# Nanobody swaps against the oxaloacetate decarboxylase alpha chain

Target, the oxaloacetate decarboxylase alpha chain or a portion of it: MSNKVETLGPVIGAFLKYEATPLTRVAATAAKGTKAGTFVDAPLRDGKKLLALTDEDGGKVLVQPHNCVIDLSLVKAADVNAAASTGGNLEGLKKDGDPYGIVYQGTPQA

Starting nanobody (both chains are numbered sequentially): DVQLQASGGGSVQAGGSLRLSCVASQNLSIFGMLGWYRQVPGSQRERVALILKDFTLYAGSVEGRFTISRDNAKNSIYLQMNNLKPEDSAVYYCRATTLRPYWGQGTQVTVSS

The two are predicted to dock like this:
């Protein structure tokens, strides 16, 4: 039996706590080896980043661009700071998400 | 076309209550997220409360005192504000989001000591 099937569900739920609908999830291009809990570029975001909900598979990761709650407790603070389009900090990241209904919660890991 | 009409602001003494209303021109079911924001002159708008399906979230400064709710039959979003403090004085804006945000025109809340 493959353990991979059991891991995929819990990994998404570790980051994506609530969403209005799964129908707005998108497969975004990501470099080989990209891990869930890191930020990726996403089309139609004007250079702003989204959190990968899955490990890269076939050059893609799953993201939720709209109306969701993302928990950052398993995300590195350095990655949050680098992803913010302004400010280089969590508040900048929160401002990036707000127009799209992306709510960031939790304390990133040091 | 989405329009949001906010109302219910006014002046109250500290410790008082107000209930804000926001009527949408569309069924609330088309929105992924509903919320209230507030703004004091010279500051950026800040989130006060939101609803995403069954999930609600409040700013720490208002938690336990404010309650966001909705009435789908009336296409309305509410903010019940209890135990008001002078620092709650602001223009309150409702917001509703599809793939982009829509804003109400704002309603003034003034709390005197």
């Amino acid at each position: 039996m493959s353990n991979k099937v059991e891991t995929l569900g819990p990994v998404i739920g570790a980051f994506l706590k609530y969403e209005a609908t799964p129908l707005t999830r998108v497969a975004a291009t990501a470099a080989k080896g990209t891990k869930a809990g890191t930020f990726v570029d996403a089309p139609l975001r004007d250079g702003k980043k989204l959190l990968a909900l899955t490990d890269e598979d076939g050059g893609k990761v799953l993201v939720q661009p709209h109306n969701c709650v993302i928990d950052l407790s398993l995300v590195k603070a350095a990655d949050v700071n680098a992803a913010a389009s302004t400010g280089g900090n969590l508040e900048g990241l929160k401002k990036d998400g707000d127009p799209y209904g992306i709510v960031y919660q939790g304390t990133p890991q040091a | 076309d989405v329009q949001l009409q906010a109302s219910g602001g006014g002046s109250v003494q500290a410790g008082g209550s107000l209930r804000l209303s926001c009527v949408a021109s569309q069924n609330l079911s088309i929105f992924g997220m509903l919320g209230w924001y507030r703004q004091v002159p010279g500051s950026q708008r800040e989130r006060v409360a939101l609803i995403l399906k069954d999930f609600t979230l409040y700013a720490g400064s208002v938690e336990g005192r404010f309650t966001i709710s909705r009435d789908n039959a009336k296409n309305s979003i509410y903010l019940q504000m209890n135990n008001l403090k002078p620092e709650d004085s602001a223009v309150y804006y409702c917001r509703a989001t599809t793939l982009r945000p829509y804003w109400g025109q704002g309603t003034q809340v003034t709390v005197s000591s």

Every structure and outcome here is a prediction, and none rests on a measurement.

## Round 1: P101D

The binder's Pro101, in CDR3, rests against the target's Pro99. With aspartate there, the nanobody is predicted to bind more weakly. Asp101 hydrogen-bonds to the target's Asn67, but the pose shifts and the binder's Tyr37 loses its hydrogen bond to the target's Asp98. The new bond probably cannot pay for that rearrangement.

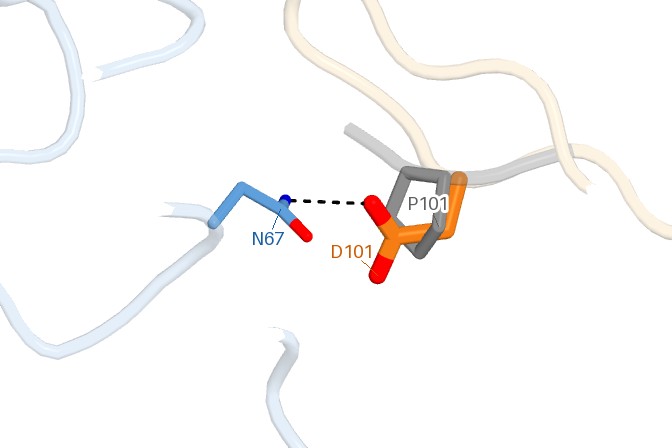
P101D near target Asn67, with the old binder overlaid on the new pose (old side chain gray, new orange, target blue). In every panel, a dashed line is a polar contact in that particular model; the discussion ignores those that don't recur across predictions.

## Round 2: F55Y and R100T

Phe55, in the binder's CDR2, packs against the target's Tyr18 and Val69, while Arg100 in CDR3 only grazes the target's Pro99. The pair of swaps comes out behind in the prediction. Tyr55 keeps Tyr18 but loses Val69, and Thr100 makes no lasting contact. A hydroxyl may suit this nonpolar patch poorly, though either swap could be responsible.

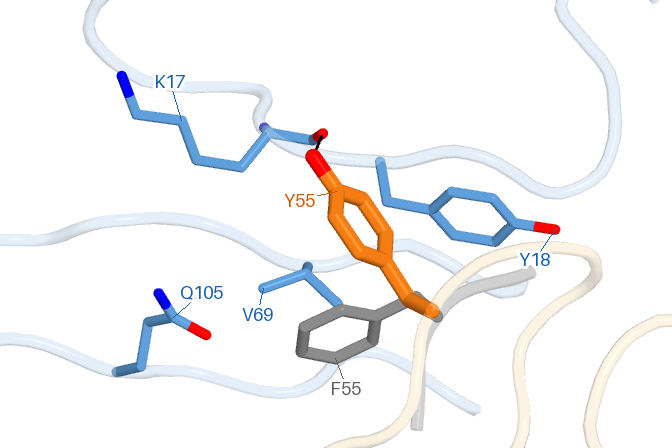
F55Y among target Lys17, Tyr18, Val69 and Gln105.

## Round 3: L52P

The binder's Leu52, in CDR2, lies against the target's Tyr18, Glu19, Asn67 and Cys68. Proline leaves predicted binding about the same, and the starting sequence remains the working design. Pro52 touches only Tyr18, but the pose shifts so that the binder's Gly32 and Met33 also engage that residue, perhaps offsetting the losses.

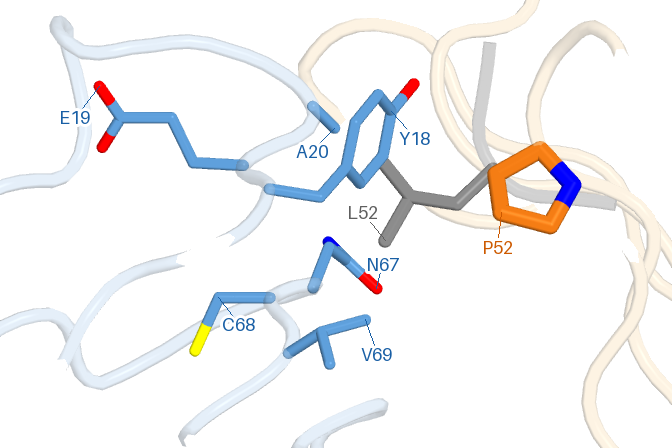
L52P beside target Tyr18 to Ala20 and Asn67 to Val69.

## Round 4: L99A

In CDR3, the binder's Leu99 packs against the target's His66. The alanine variant is far less likely to bind, by the model. Ala99 merely brushes the target's Thr21 and Thr24, the pose moves, and the binder's Tyr37 again loses its hydrogen bond. A methyl group seems too short to brace the loop against His66.

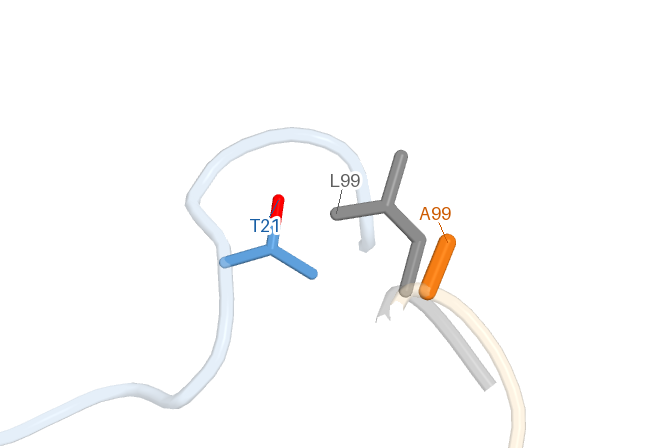
L99A near target Thr21, with the old binder overlaid on the new pose.

## Round 5: G32L

Gly32, in the binder's CDR1, makes glancing contact with the target's Ala20 and Asn67. Leucine comes out far behind in the prediction, and no reliable pose emerges. There may be no room for a bulky side chain, or the loop may need a backbone shape that glycine allows.

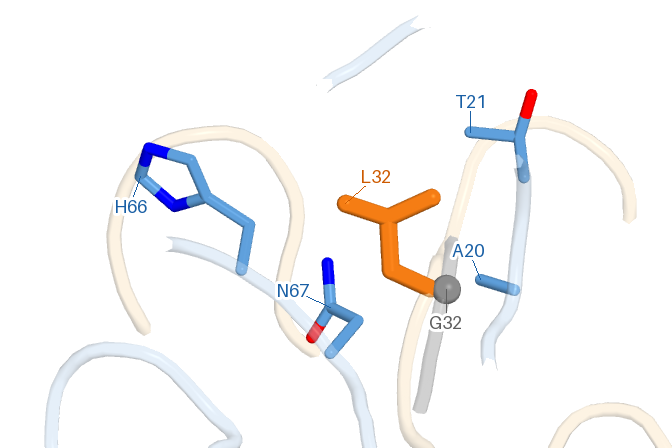
G32L overlaid on the earlier pose, near target Ala20, Thr21, His66 and Asn67.

## Round 6: L52F

Phenylalanine replaces the binder's Leu52, which touches the target's Tyr18, Glu19, Asn67 and Cys68. Predicted binding weakens. The ring keeps Tyr18 and reaches the target's Val69 but gives up the other three, and the binder's Met33 and Lys53 both lose packing. A flat, rigid ring appears to fit less well than a branched chain.

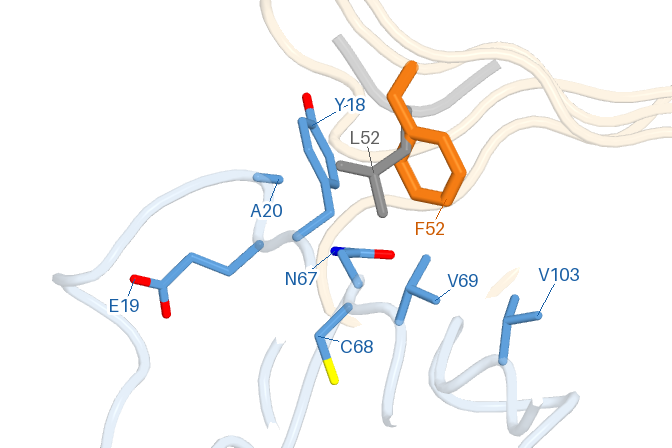
L52F among target Tyr18 to Ala20, Asn67 to Val69, and Val103.

## Round 7: L52Y

The same binder leucine, lying between the target's Tyr18 and Cys68, becomes tyrosine. This variant is predicted to bind far more weakly, and its position on the target is uncertain. The hydroxyl plausibly worsens the ring's fit, adding length and a polar group that needs a partner.

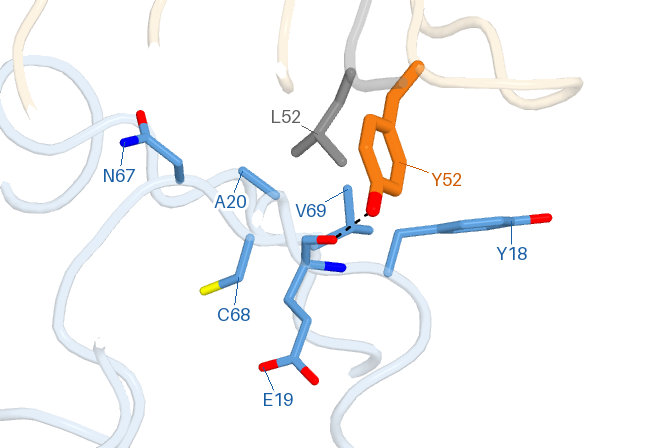
L52Y beside target Tyr18 to Ala20 and Asn67 to Val69.

## Round 8: L52A and F55L

The binder's Leu52 and Phe55 share the target's Tyr18, with Leu52 also reaching Cys68 and its neighbors, and Phe55 reaching Val69. Shrinking both puts the design far behind in the prediction. Ala52 retains only Tyr18 and Leu55 only Val69. The pose shifts, and the binder's Arg95 loses its salt bridge to the target's Asp98. Together the swaps probably remove too much nonpolar surface.

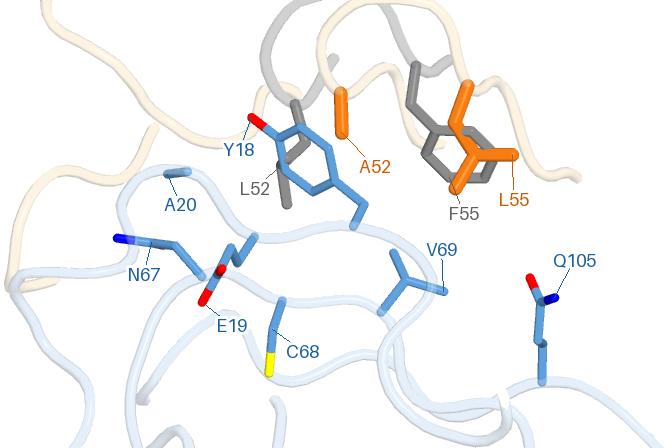
L52A and F55L with target Tyr18 to Ala20, Asn67 to Val69, and Gln105.

## Round 9: G32H and K53G

The binder's Gly32 skims the target's Ala20 and Asn67, and Lys53 in CDR2 packs against that same alanine. By the model, the double variant is much less likely to bind, with no dependable pose. Trouble with bulk at position 32 would fit round 5, but losing the lysine could also matter.

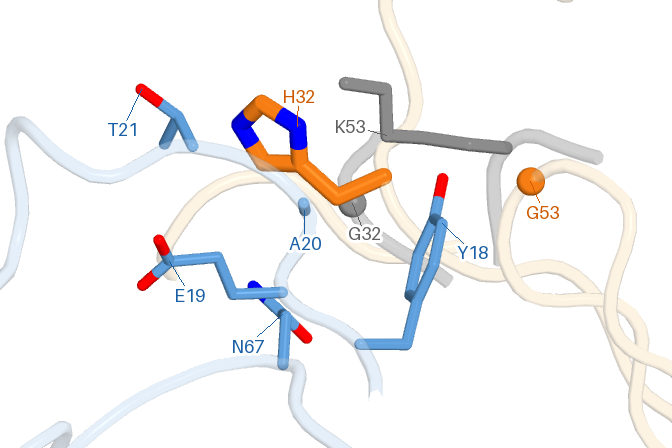
G32H and K53G near target Tyr18 to Thr21 and Asn67.

## Round 10: L57K

Leu57, in the binder's CDR2, only just reaches the target's Val103 and Gln105. Lysine is predicted to bind more tightly, and this variant becomes the working design. Lys57 packs against Val103, while the binder's Met33 loses contact with the target's Asn67. No salt bridge appears, so the gain may come from the long aliphatic stem covering the valine.

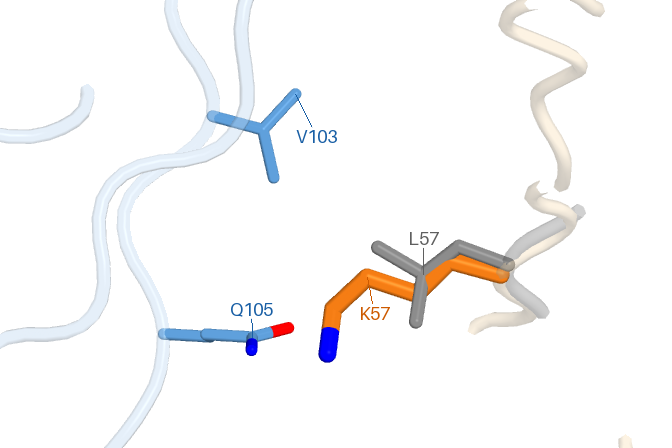
L57K beside target Val103 and Gln105.

## Round 11: R95G and L99F

The binder's Arg95, in CDR3, holds the target's Asp98 through a salt bridge and a hydrogen bond to its backbone, and Leu99 leans on the target's His66. The variant falls far behind the working design in the prediction and cannot be placed with confidence. Losing the charge pair is a likely cause, though the phenylalanine may contribute.

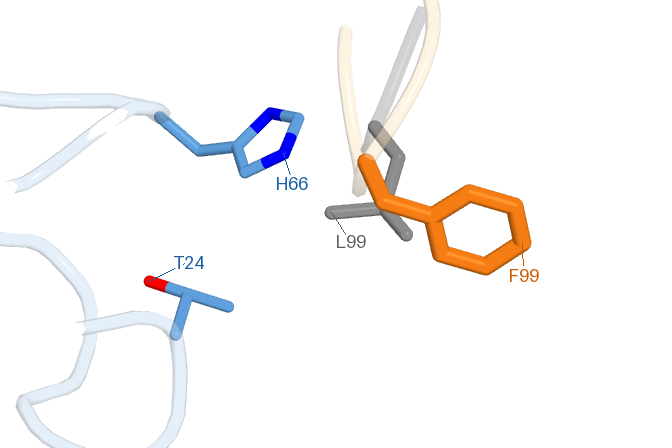
L99F near target Thr24 and His66.

## Round 12: T97N

Thr97, in the binder's CDR3, hydrogen-bonds to the target's Asn67. Asparagine comes out ahead in the prediction and joins Lys57 in the working design. Asn97 keeps the bond, and the binder's Met33 regains its packing on Asn67. The amide may offer better geometry, but so small a change in contacts explains little.

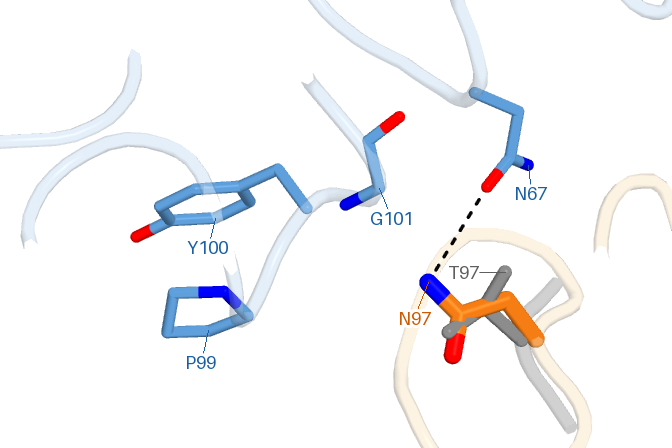
T97N with target Asn67, Pro99, Tyr100 and Gly101.

## Round 13: L52W

In the working design, the binder's Leu52 touches the target's Glu19, Asn67 and Cys68. Tryptophan makes binding far less likely, by the model, and yields no trustworthy pose. As with phenylalanine and tyrosine, the site seems unable to seat a large ring comfortably.

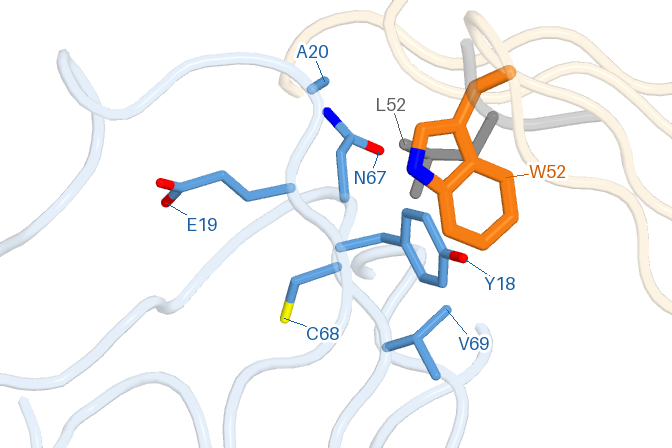
L52W beside target Tyr18 to Ala20 and Asn67 to Val69.

## Round 14: T98S

The binder's Thr98, in CDR3, hydrogen-bonds through its backbone to the target's Asn67. Serine comes out about level in the prediction, so threonine stays. Ser98 makes the same bond, which suggests that threonine's methyl group adds little.

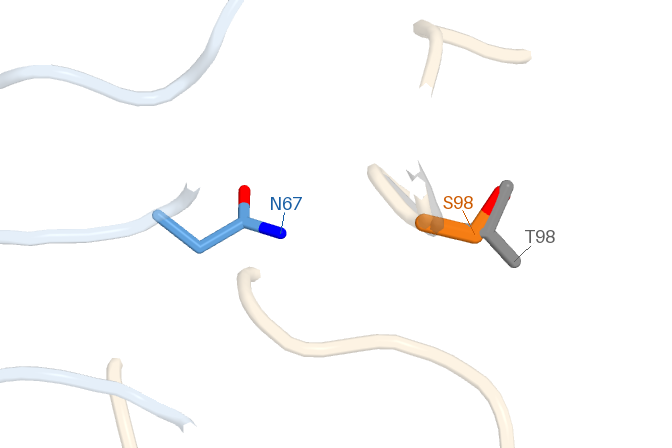
T98S beside target Asn67.

## Round 15: L50V and N97R

Leu50, in the binder's CDR2, packs against the target's Val103, and Asn97 bonds to the target's Asn67. With both swaps the nanobody is predicted to bind more tightly, and both enter the working design.

Val50 hardly reaches Val103, but the binder's Phe55 now packs there. Arg97 keeps the Asn67 bond, lies along the target's Pro99 and Tyr100, and hydrogen-bonds to their backbone. The binder's Met33 also trades packing on Asn67 for a backbone hydrogen bond. Arginine's reach and multiple donors offer an appealing explanation, but neither swap is tested alone.

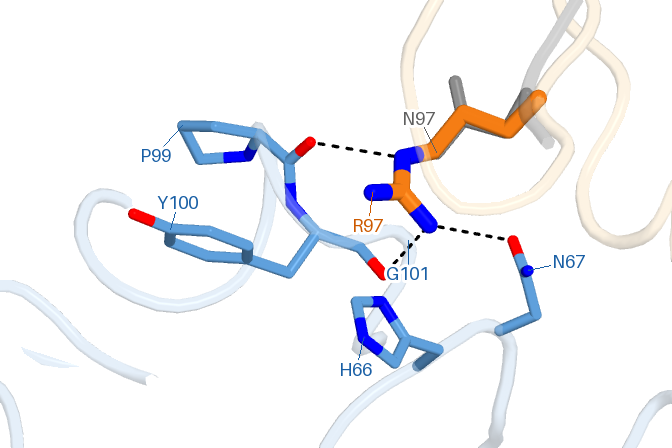
N97R with target His66, Asn67, Pro99, Tyr100 and Gly101.

## Round 16: F55L

The binder's Phe55 now spans the target's Tyr18, Val69 and Val103. Leucine comes out behind in the prediction. It touches only Tyr18, and the binder's Met33 and Lys53 lose their hydrogen bonds to the target's Asn67 and Glu19, respectively. The broad ring is probably needed to bridge this patch.

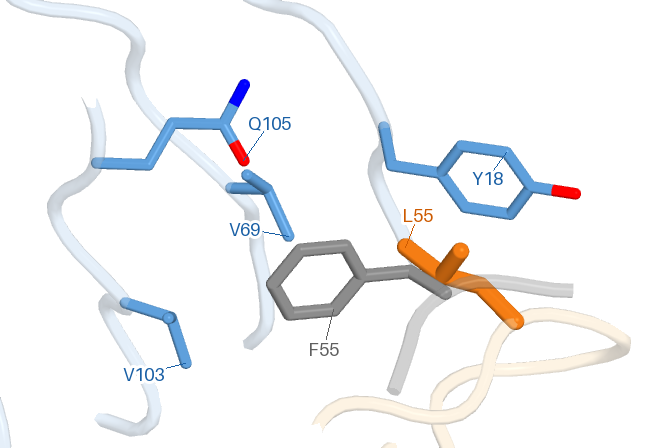
F55L among target Tyr18, Val69, Val103 and Gln105.

## Round 17: K57E and L99Y

The binder's Lys57 rests on the target's Val103, and Leu99 on the target's His66. This variant is predicted to bind much more weakly. Glu57 keeps Val103 and even adds a salt bridge to the target's Lys94 and a hydrogen bond to its Gln105, whereas Tyr99 scarcely touches His66. The lost packing may outweigh those polar gains, though the charge reversal cannot be cleared.

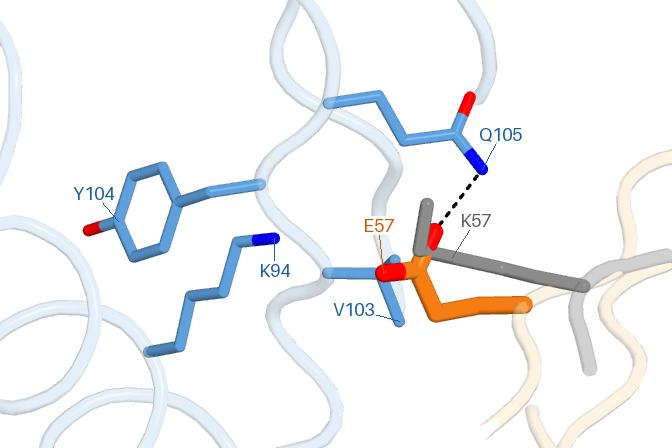
K57E with target Lys94, Val103, Tyr104 and Gln105.

## Round 18: L52F and T98V

The binder's Leu52 now contacts the target's Tyr18, Glu19, Ala20 and Cys68, while the Thr98 backbone bonds to the target's Asn67. The model finds this combination far less likely to bind. Val98 preserves the backbone bond, and Phe52 spreads onto the target's Asn67, Val69 and Val103, leaving Glu19 and Ala20. However, the binder's Met33 and Lys53 lose their hydrogen bonds. The ring may be displacing its neighbors, and the valine's share is unknown.

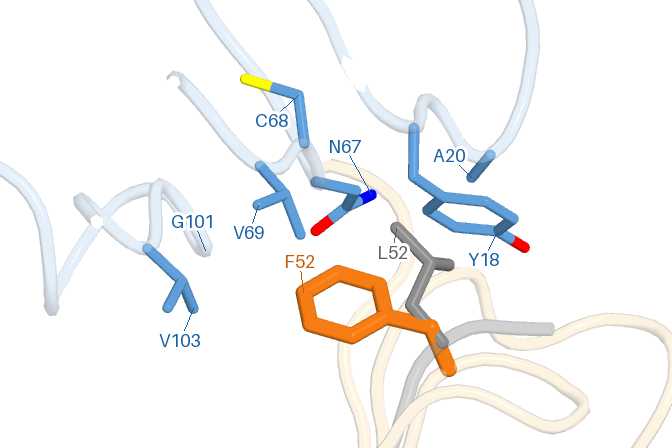
L52F among target Tyr18, Ala20, Asn67 to Val69, Gly101 and Val103.

## Round 19: R95L and L99R

The binder's Arg95 pairs with the target's Asp98, and Leu99 sits against the target's His66. Swapping both leaves the design far behind in the prediction. Arg99 still packs on His66 and adds the target's Thr24, but Leu95 finds no steady partner, and the binder's Tyr37 loses its bond to Asp98. Disrupting the network around that aspartate is the likelier cause, although the swaps are not separated.

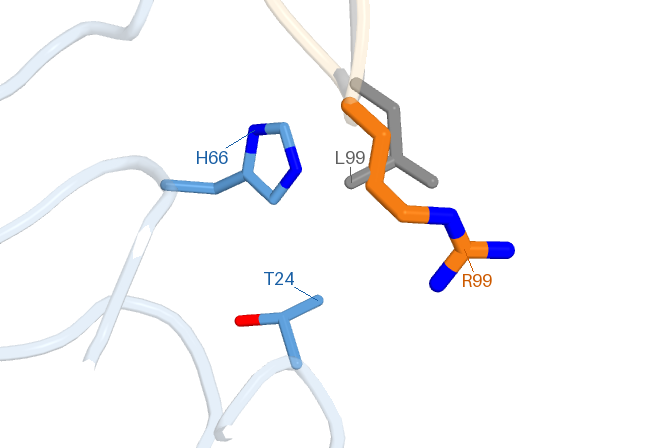
L99R beside target Thr24 and His66.

## What this target wants from a binder

The best design comes from round 15 and carries L50V, L57K and N97R (originally Thr97). It is predicted to bind far more tightly than the starting nanobody, in a confidently modelled pose.

Its sequence: DVQLQASGGGSVQAGGSLRLSCVASQNLSIFGMLGWYRQVPGSQRERVAVILKDFTKYAGSVEGRFTISRDNAKNSIYLQMNNLKPEDSAVYYCRARTLRPYWGQGTQVTVSS

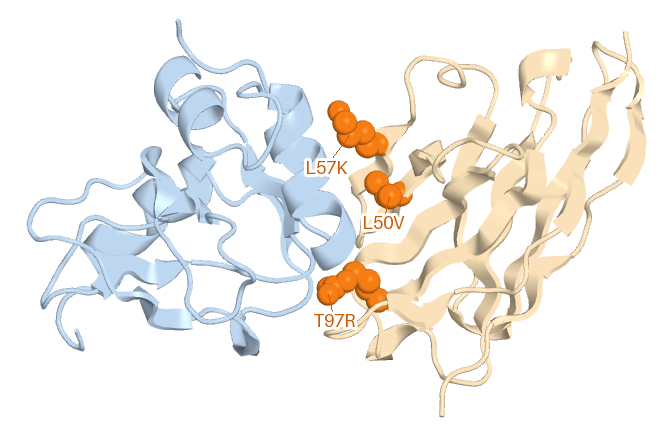
The final complex, with the target pale blue, the binder pale orange and side chains that differ from the start as orange spheres.

The predictions favor surrounding the target's Asp98 with the binder's Arg95 and the framework residues Arg47 and Tyr37, which supply salt bridges and hydrogen bonds. The target's Asn67 is a second polar anchor, held by the backbones of the binder's Met33 and Thr98 and by Arg97. That arginine, favored together with Val50, also reaches the backbone of the target's Pro99 and Tyr100.

Along the target's strands, the model prefers a close nonpolar fit from CDR2: leucine at 52 against Tyr18 and Cys68 (proline is tolerated), phenylalanine at 55 across Tyr18, Val69 and Val103, and lysine at 57 over Val103. Elsewhere in the binder, it favors keeping Gly32, Pro101, and Leu99 against the target's His66, while position 98 accepts threonine or serine.

The predictions argue against aromatic rings at binder position 52, bulk at 32, smaller side chains at 55 or 99, and probably any loss of Arg95. They also caution against trusting a new contact by itself, since several variants gain one and still come out behind.